Editing an antibody against a bacterial heavy-metal-associated domain

The starting design is an antibody Fv that lies against the helices and neighbouring loops of a bacterial heavy-metal-associated domain-containing protein. All structures and changes in binding here are computed, and none is confirmed by measurement.

Target: MKENNISRYAEKKENALMETVVLKVSGMETEKDPKKVRRAAKQFEGVSKVTVNQETGEVEVGFEPPATLNVIKLAIEEEGFTVSE

Starting design: VH: DVQLQESGPSLVKPSQTLSLTCSVTGDSVSGILWSWIRKFPGNRLEYMGYVRYDGSTYYNPSLKSRISITRDTSKNQYYLDLNSVTTEDTATYYCANGLGQYWGQGTLVTVSA VL: DIVLTQSPATLSVTPGNSVSLSCRASQSVGNLLHWYQQKSHESPRLLIKAVYFRMSGIPSRFSGSGSGTDFTLSINSVETEDFGMYFCQQLLSGPYTFGGGTKLEIK

Backbone model:
């Protein structure tokens, strides 16, 4: 009973192509830096959501193919920030 | 958009230090990572290294004992010093935003006696 | 160092025809590979970032494909302004090496 309900939820979520990951980004020192991070991540087709918390360094990224996590991380690092996970 | 301009001597003698300046301007300067890249005669490109806005660096291991990349954030300038040059260091030197997003015009440096 | 081998070294093409330029890596670089164009007396210009992502202002006749070790830059219906040198660069790890280039020239 409970397993069947959980399985149906899992099947619905497995049909979604989008992933959401929270990255830890350091080096955002100025008030303009969150915008740089957001712009860097959003440049890729497939990125639909980028939320930056400058105080915690947490960057939430929603994406689907052709975008990949590694390409998004590269873009943020190319702007000079440090990404840890 | 960002504008990058290399400046420095066009001729350097062997065993001397090659010193170049990259001046960066523009309202949409997006990078805090700035690279030096060179192109040898014969179209071979070599990534030399970068400096971040905070002063931290990465250097190509093939150059590590000879290269220094620094910056002056008040002038928005980035510097390359390459020590003990030989004729094999003759190349066009570029500065670039990021690892190669936007490139300067390049400056040819010839190393000869 | 990760070695990038570009082939052919020279590619002669009649304008209007389509071409493919190859870049092969000595080990997997995932999709962390950029393509550049350099025309005579100009600086390199980033065409395609991370295999697939065409930079703003780059004509749609340019496209990239591949992953891992085998990458292709395709130019559909080559125009006269497309002649010049093309380079690939891997961004997986330093030193961020470049391929040896392909010269695209008029046939």
């Amino acid at each position: 009973m409970k397993e069947n309900n959980i399985s149906r939820y899992a099947e619905k979520k497995e049909n979604a192509l989008m992933e959401t990951v929270v990255l830890k980004v350091s080096g955002m020192e100025t008030e303009k830096d969150p915008k740089k991070v957001r712009r860097a991540a959003k440049q890729f087709e497939g990125v639909s959501k980028v939320t930056v918390n400058q105080e915690t360094g947490e960057v939430e990224v929603g994406f689907e193919p052709p975008a990949t996590l590694n390409v998004i991380k590269l873009a943020i690092e190319e702007e000079g920030f440090t990404v840890s996970e | 958009d960002v504008q990058l301009q290399e400046s420095g001597p066009s001729l350097v003698k062997p065993s001397q230090t090659l010193s170049l300046t990259c001046s960066v301007t523009g309202d949409s300067v997006s990078g805090i990572l700035w690279s030096w890249i060179r192109k040898f005669p014969g179209n071979r490109l070599e990534y030399m290294g970068y400096v971040r806005y905070d002063g931290s660096t990465y250097y190509n291991p093939s150059l590590k004992s000879r290269i220094s990349i620094t910056r002056d954030t008040s002038k928005n300038q980035y510097y390359l010093d390459l020590n003990s040059v030989t004729t094999e260091d003759t190349a066009t030197y570029y500065c670039a935003n990021g690892l190669g997003q936007y490139w300067g015009q390049g400056t040819l440096v010839t190393v000869s006696a | 160092d990760i070695v990038l081998t570009q082939s052919p070294a020279t590619l002669s093409v009649t304008p209007g025809n389509s071409v493919s330029l190859s870049c092969r890596a000595s080990q997997s670089v995932g999709n962390l590979l950029h393509w550049y164009q350099q025309k005579s007396h100009e600086s390199p210009r980033l065409l395609i970032k991370a295999v697939y992502f065409r930079m703003s202002g780059i004509p749609s006749r340019f496209s990239g494909s591949g992953s891992g070790t085998d990458f292709t830059l395709s130019i559909n219906s080559v125009e006269t302004e497309d002649f010049g040198m093309y380079f690939c660069q891997q961004l997986l790890s330093g030193p961020y090496t470049f391929g040896g280039g392909t010269k695209l020239e008029i046939k």

Numbering runs sequentially along each chain. Binder residues carry VH or VL, and residues without that label are the target's. VL F53 rests on F44, E45 and P66, while VL K49 hydrogen bonds to Q43. VL L32, VL A50 and VL L91 cover the helical surface around V71 and L74. VH L99 meets E78, VH I32 lies against G80 and F81, and VH R52 hydrogen bonds to T82. Each variant is compared with the baseline, the best design so far.

The first variant combines Y to T at VH position 53 with N to E at VL position 31. The tyrosine has no steady contact, and the asparagine grazes T68 and V71. Think of the pair as a predicted upgrade to binding, and the new baseline. VH T53 hydrogen bonds to the backbone of G80, and VH L33 pairs backbones with E79, while VL E31 still only grazes the target. The smaller threonine may let VH settle closer, though neither edit is tested alone.

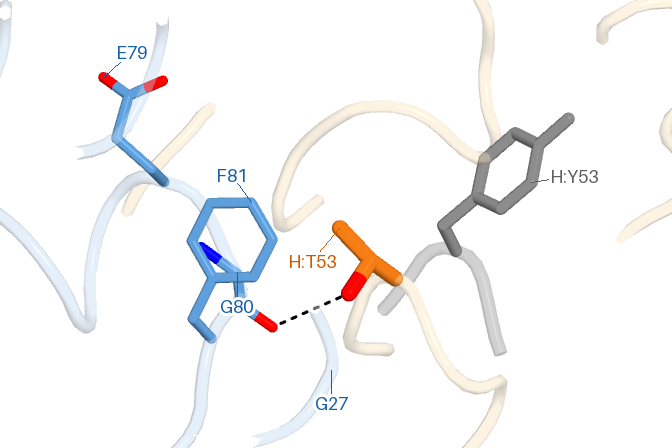
VH Y53T near G27, E79, G80 and F81, with the old side chain gray, the new one orange and target residues blue. These views use one predicted model apiece and draw its polar contacts as dashes; the text goes by what most predictions agree on, which may be fewer bonds.

Next is Y to Q at VL position 52, where the tyrosine makes no lasting contact. This variant is predicted to show stronger binding than the baseline, and the edit is kept. The glutamine only brushes P66, so the contacts do not explain the gain.

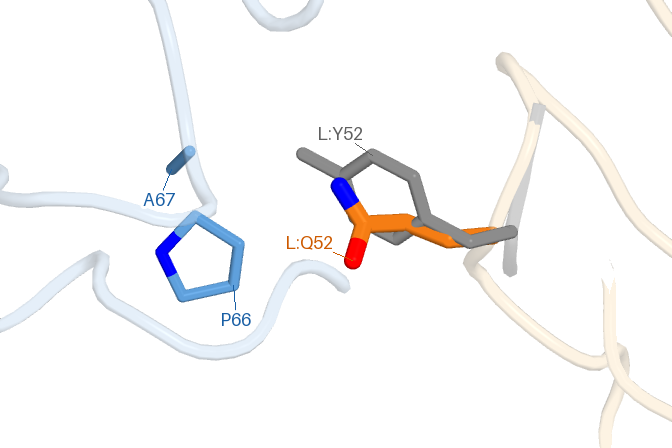
VL Y52Q beside P66 and A67.

VH L33 pairs backbones with E79 and lies against G80. With L to F at this position, the binder is predicted to bind far less avidly, so leucine stays. No reliable pose emerges. A rigid ring probably does not fit so close to the target's backbone.

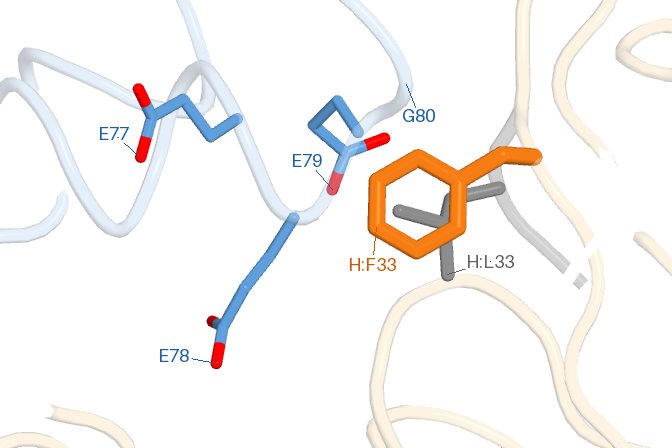
VH L33F with E77, E78, E79 and G80.

Another variant pairs T to I at VH position 53 with H to S at VL position 34. The threonine hydrogen bonds to G80 and touches F81, and the histidine hydrogen bonds to E78. Predicted binding is much lower, and both edits are dropped. The model finds no convincing pose. Isoleucine lacks a hydroxyl and serine may be too short to reach E78, so either could be responsible.

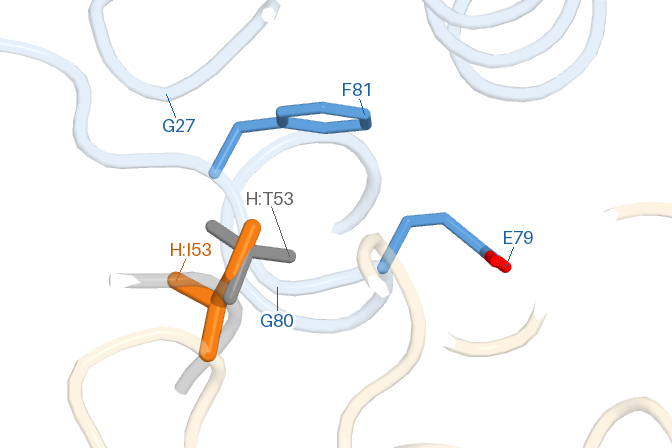
VH T53I near G27, E79, G80 and F81.

Three edits then come together: I to K at VH position 32, K to N at VL position 49, and F to Y at VL position 53. The isoleucine touches E79, the lysine contacts Q43 and F44 and forms a salt bridge with E78, and the phenylalanine covers F44, P66 and V71. Predicted affinity falls sharply, and the baseline stands. With the pose uncertain, the blame cannot be divided.

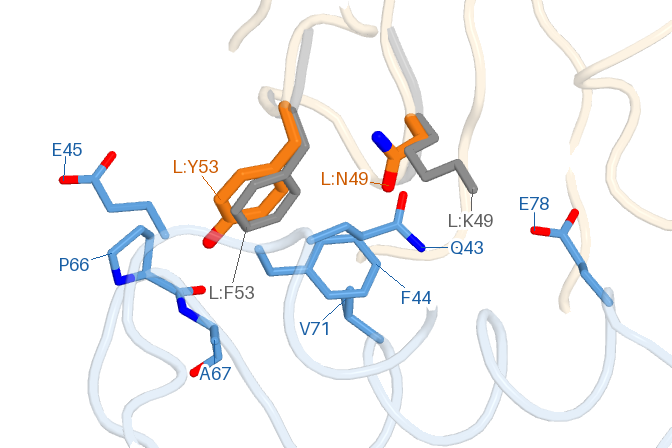
VL F53Y and VL K49N laid onto the earlier pose, among Q43, F44, E45, P66, V71 and E78.

I to G at VH position 32 removes the side chain that rests on E79. Think of it as an expected upgrade to binding, which carries forward. The glycine takes over the backbone hydrogen bond to E79 from VH L33, which shifts onto E78. The backbone of VH L99 bonds to E78 as VL H34 lets go. Glycine's flexibility likely helps the loop fit against the target.

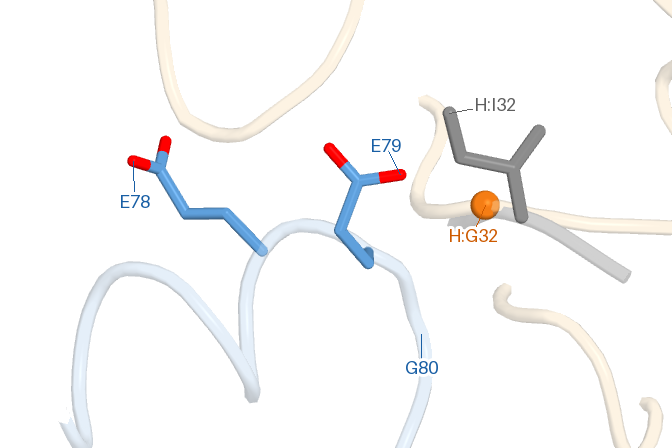
VH I32G beside E78, E79 and G80.

T to K at VH position 53 arrives with A to R at VL position 50. The old residues sit on G80 and V71, respectively. This variant is expected to bind much more weakly, and it is set aside. VH K53 gains a salt bridge with D33 and a bond to the G27 backbone, and VL R50 stays on V71. However, VH L99 leaves E78, VL L32 leaves L74, and VH D54 comes near the like-charged E29. The longer side chains may push the binder out of position.

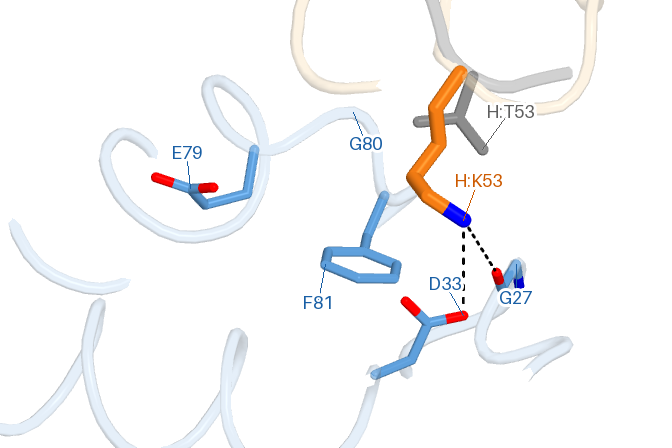
VH T53K with G27, D33, E79, G80 and F81.

The next pair is G to Y at VH position 100 and F to Q at VL position 53. The glycine barely reaches E78, while the phenylalanine lies on F44, E45 and P66. With these edits, the binder is modelled to bind far less avidly, so neither is kept. The pose is unresolved. Crowding near E78 and losing the aromatic contact are both plausible causes.

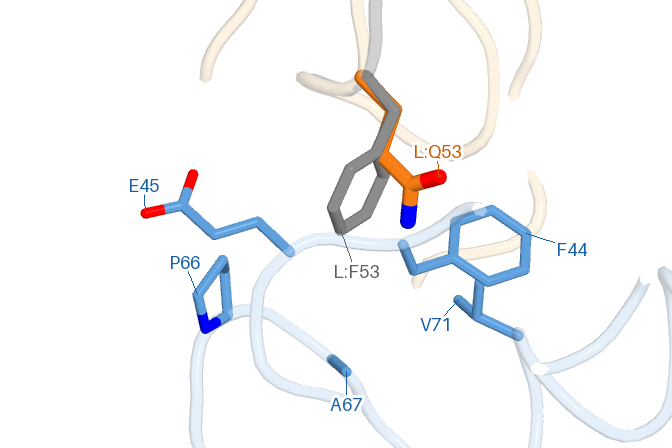
VL F53Q laid onto the earlier pose, near F44, E45, P66, A67 and V71.

L to F at VH position 33 now joins F to T at VL position 53. The leucine touches E78, and the phenylalanine touches F44, E45 and P66. Computed binding is far lower, with no dependable pose, and the baseline holds. The VH edit was already damaging alone, so this says little about the threonine.

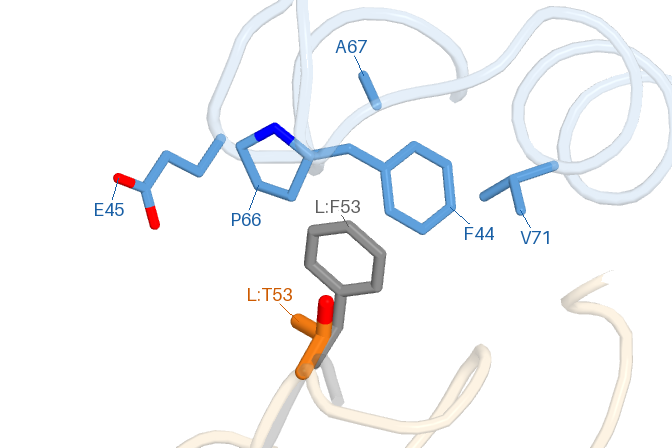
VL F53T laid onto the earlier pose, near F44, E45, P66, A67 and V71.

G to K at VH position 32 changes the residue that pairs backbones with E79. Predicted affinity falls, and glycine stays. The lysine forms a salt bridge with E79, but the backbone bond goes, as do the bonds from VH R52 to T82 and VH L99 to E78. Close backbone fit seems to matter more here than complementary charge.

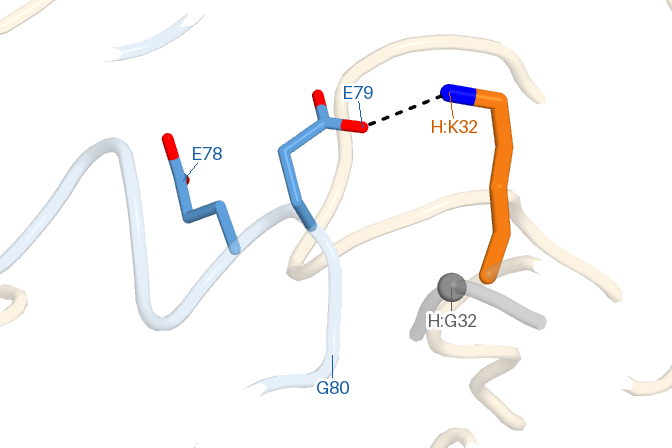
VH G32K beside E78, E79 and G80.

In VL, E to M at position 31 is combined with F to Y at position 53. The glutamate now hydrogen bonds to T68 and touches V71, and the phenylalanine lies on F44, E45 and P66. Think of this as a large predicted downgrade, which is discarded. No clear pose is found. Methionine is a poor hydrogen-bond partner for T68, but the tyrosine may contribute too.

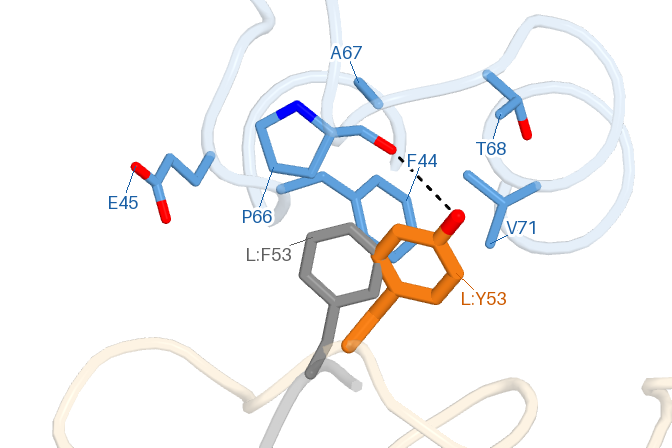
VL F53Y among F44, E45, P66, A67, T68 and V71.

Also in VL, E to S at position 31 comes with K to E at position 49. The glutamate bonds to T68, while the lysine bonds to Q43 and leans on F44. The variant is expected to bind much more weakly, and the baseline is unchanged. The pose is unreliable, but a negative charge near E78 could be repelled, and serine may fall short of T68.

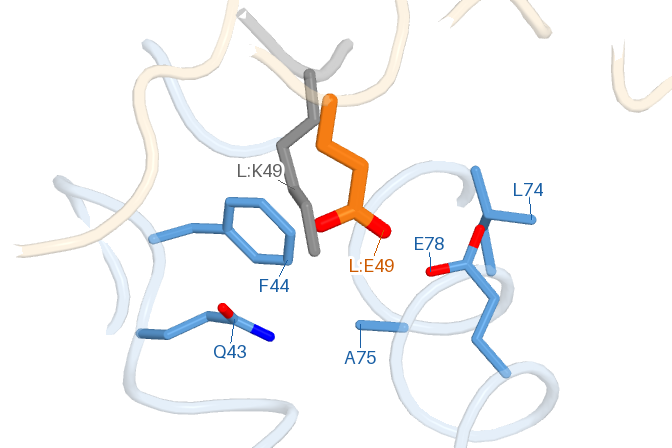
VL K49E with Q43, F44, L74, A75 and E78.

The following variant has G to S at VH position 31, L to P at VH position 99, and L to K at VL position 91. The glycine has no steady contact, VH L99 touches E78 and bonds to it through the backbone, and VL L91 rests on L74. With these edits, the binder is predicted to bind more avidly, and all three are kept. VH S31 hydrogen bonds to D33 and K36, and VH D27 gains a salt bridge with K36. VH P99 gives up the backbone bond but stays on E78. VL K91 keeps the L74 contact and adds a salt bridge with E78. The new polar contacts probably help, though no single edit can claim the credit.

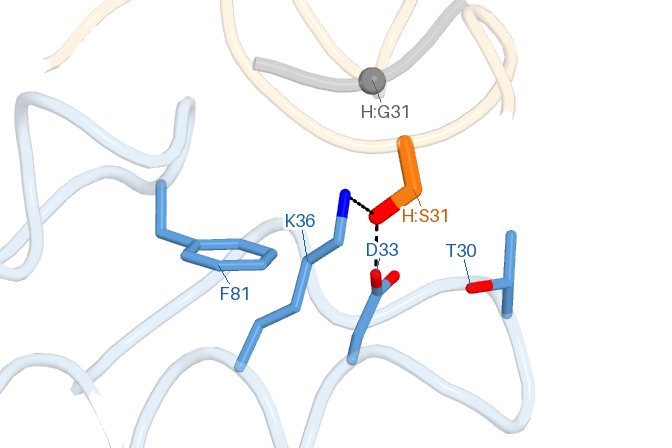
VH G31S near T30, D33, K36 and F81.

F to Y at VL position 53 is now tried alone, on a ring that covers F44, P66 and V71. Predicted binding is lower, so phenylalanine remains. The tyrosine stays on F44 and hydrogen bonds to the P66 backbone, but no longer sits snugly on P66 and V71. The hydroxyl seems to cost more in nonpolar contact than it returns.

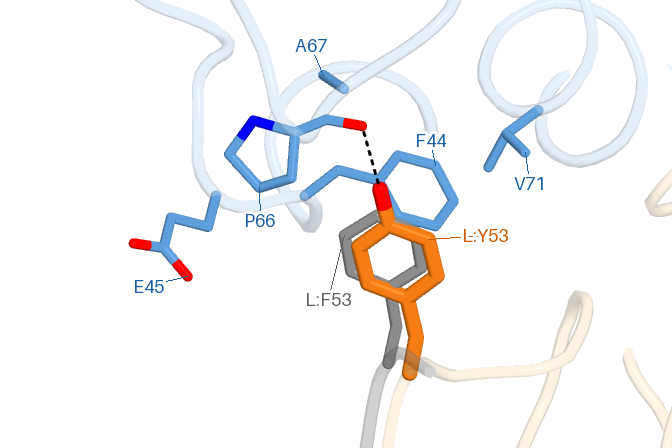
VL F53Y with F44, E45, P66, A67 and V71.

T to N at VH position 53 is paired with E to D at VL position 31. The threonine now touches E29, and the glutamate bonds to T68 and touches V71. Predicted affinity stays about level, and the baseline is retained. VL D31 keeps the T68 bond, while VH N53 only skims G27, G80 and F81. VL L32 regains N70 and V71, perhaps offsetting bonds lost by VH S31 and VL H34.

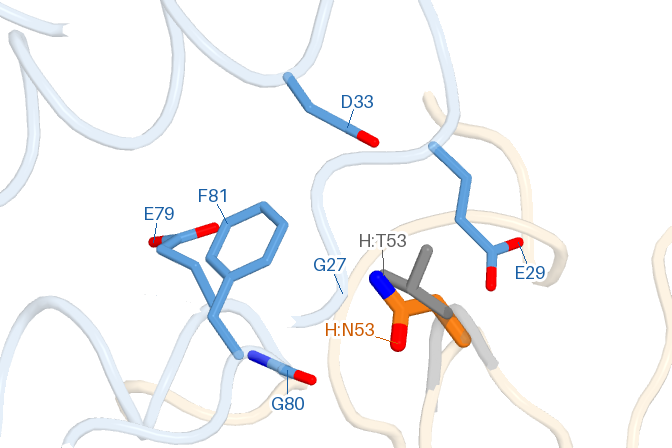
VH T53N near G27, E29, D33, E79, G80 and F81.

R to S at VH position 52 shortens a side chain that lies on G80 and hydrogen bonds to T82. Think of it as a large predicted downgrade, so arginine stays. The serine makes no steady contact, VH T53 leaves E29, and VL K49 no longer presses on Q43. Arginine's reach likely anchors this edge of the interface.

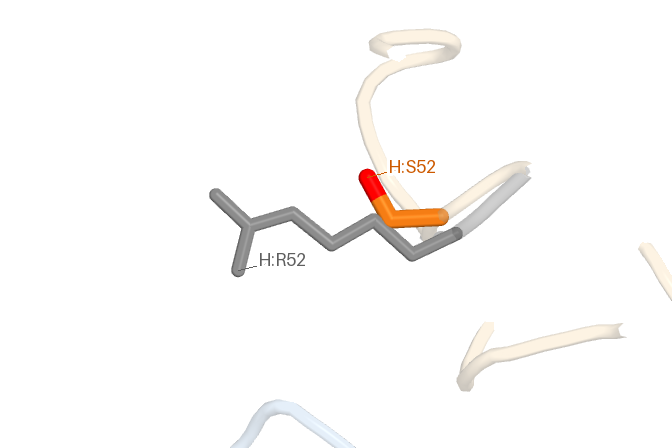
VH R52S, with the old binder laid onto the new pose and no target residue close enough to draw.

The best design overall carries VH G31S, I32G, Y53T and L99P, with VL N31E, Y52Q and L91K. It is predicted to bind far better than the start, and its modelled interface is confident.

Final design: VH: DVQLQESGPSLVKPSQTLSLTCSVTGDSVSSGLWSWIRKFPGNRLEYMGYVRTDGSTYYNPSLKSRISITRDTSKNQYYLDLNSVTTEDTATYYCANGPGQYWGQGTLVTVSA VL: DIVLTQSPATLSVTPGNSVSLSCRASQSVGELLHWYQQKSHESPRLLIKAVQFRMSGIPSRFSGSGSGTDFTLSINSVETEDFGMYFCQQKLSGPYTFGGGTKLEIK

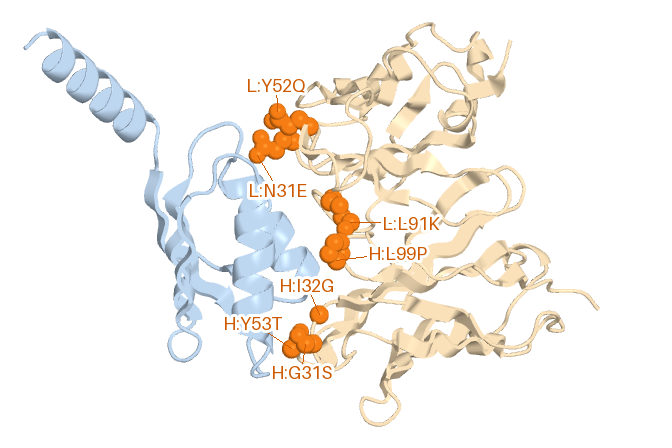
The whole final complex, with the target pale blue, the binder pale orange and side chains that differ from the start as orange spheres.

The predictions favor phenylalanine at VL 53 for the nonpolar patch of F44, P66 and V71, and arginine at VH 52 to reach T82. Along E78 to G80, they favor a close fit, with glycine at VH 32 and leucine at VH 33. Evidence from combined edits is less direct, but it points to small polar residues at VH 31 and VH 53, an acid at VL 31 for T68, and lysines at VL 49 for Q43 and VL 91 for E78.

They argue against a ring at VH 33, a long side chain at VH 32, a short one at VH 52 and a hydroxyl on the VL 53 ring. An acid at VL 49 and long basic residues at VH 53 or VL 50 are also suspect. In these models, a new salt bridge does not pay when the surrounding fit is lost.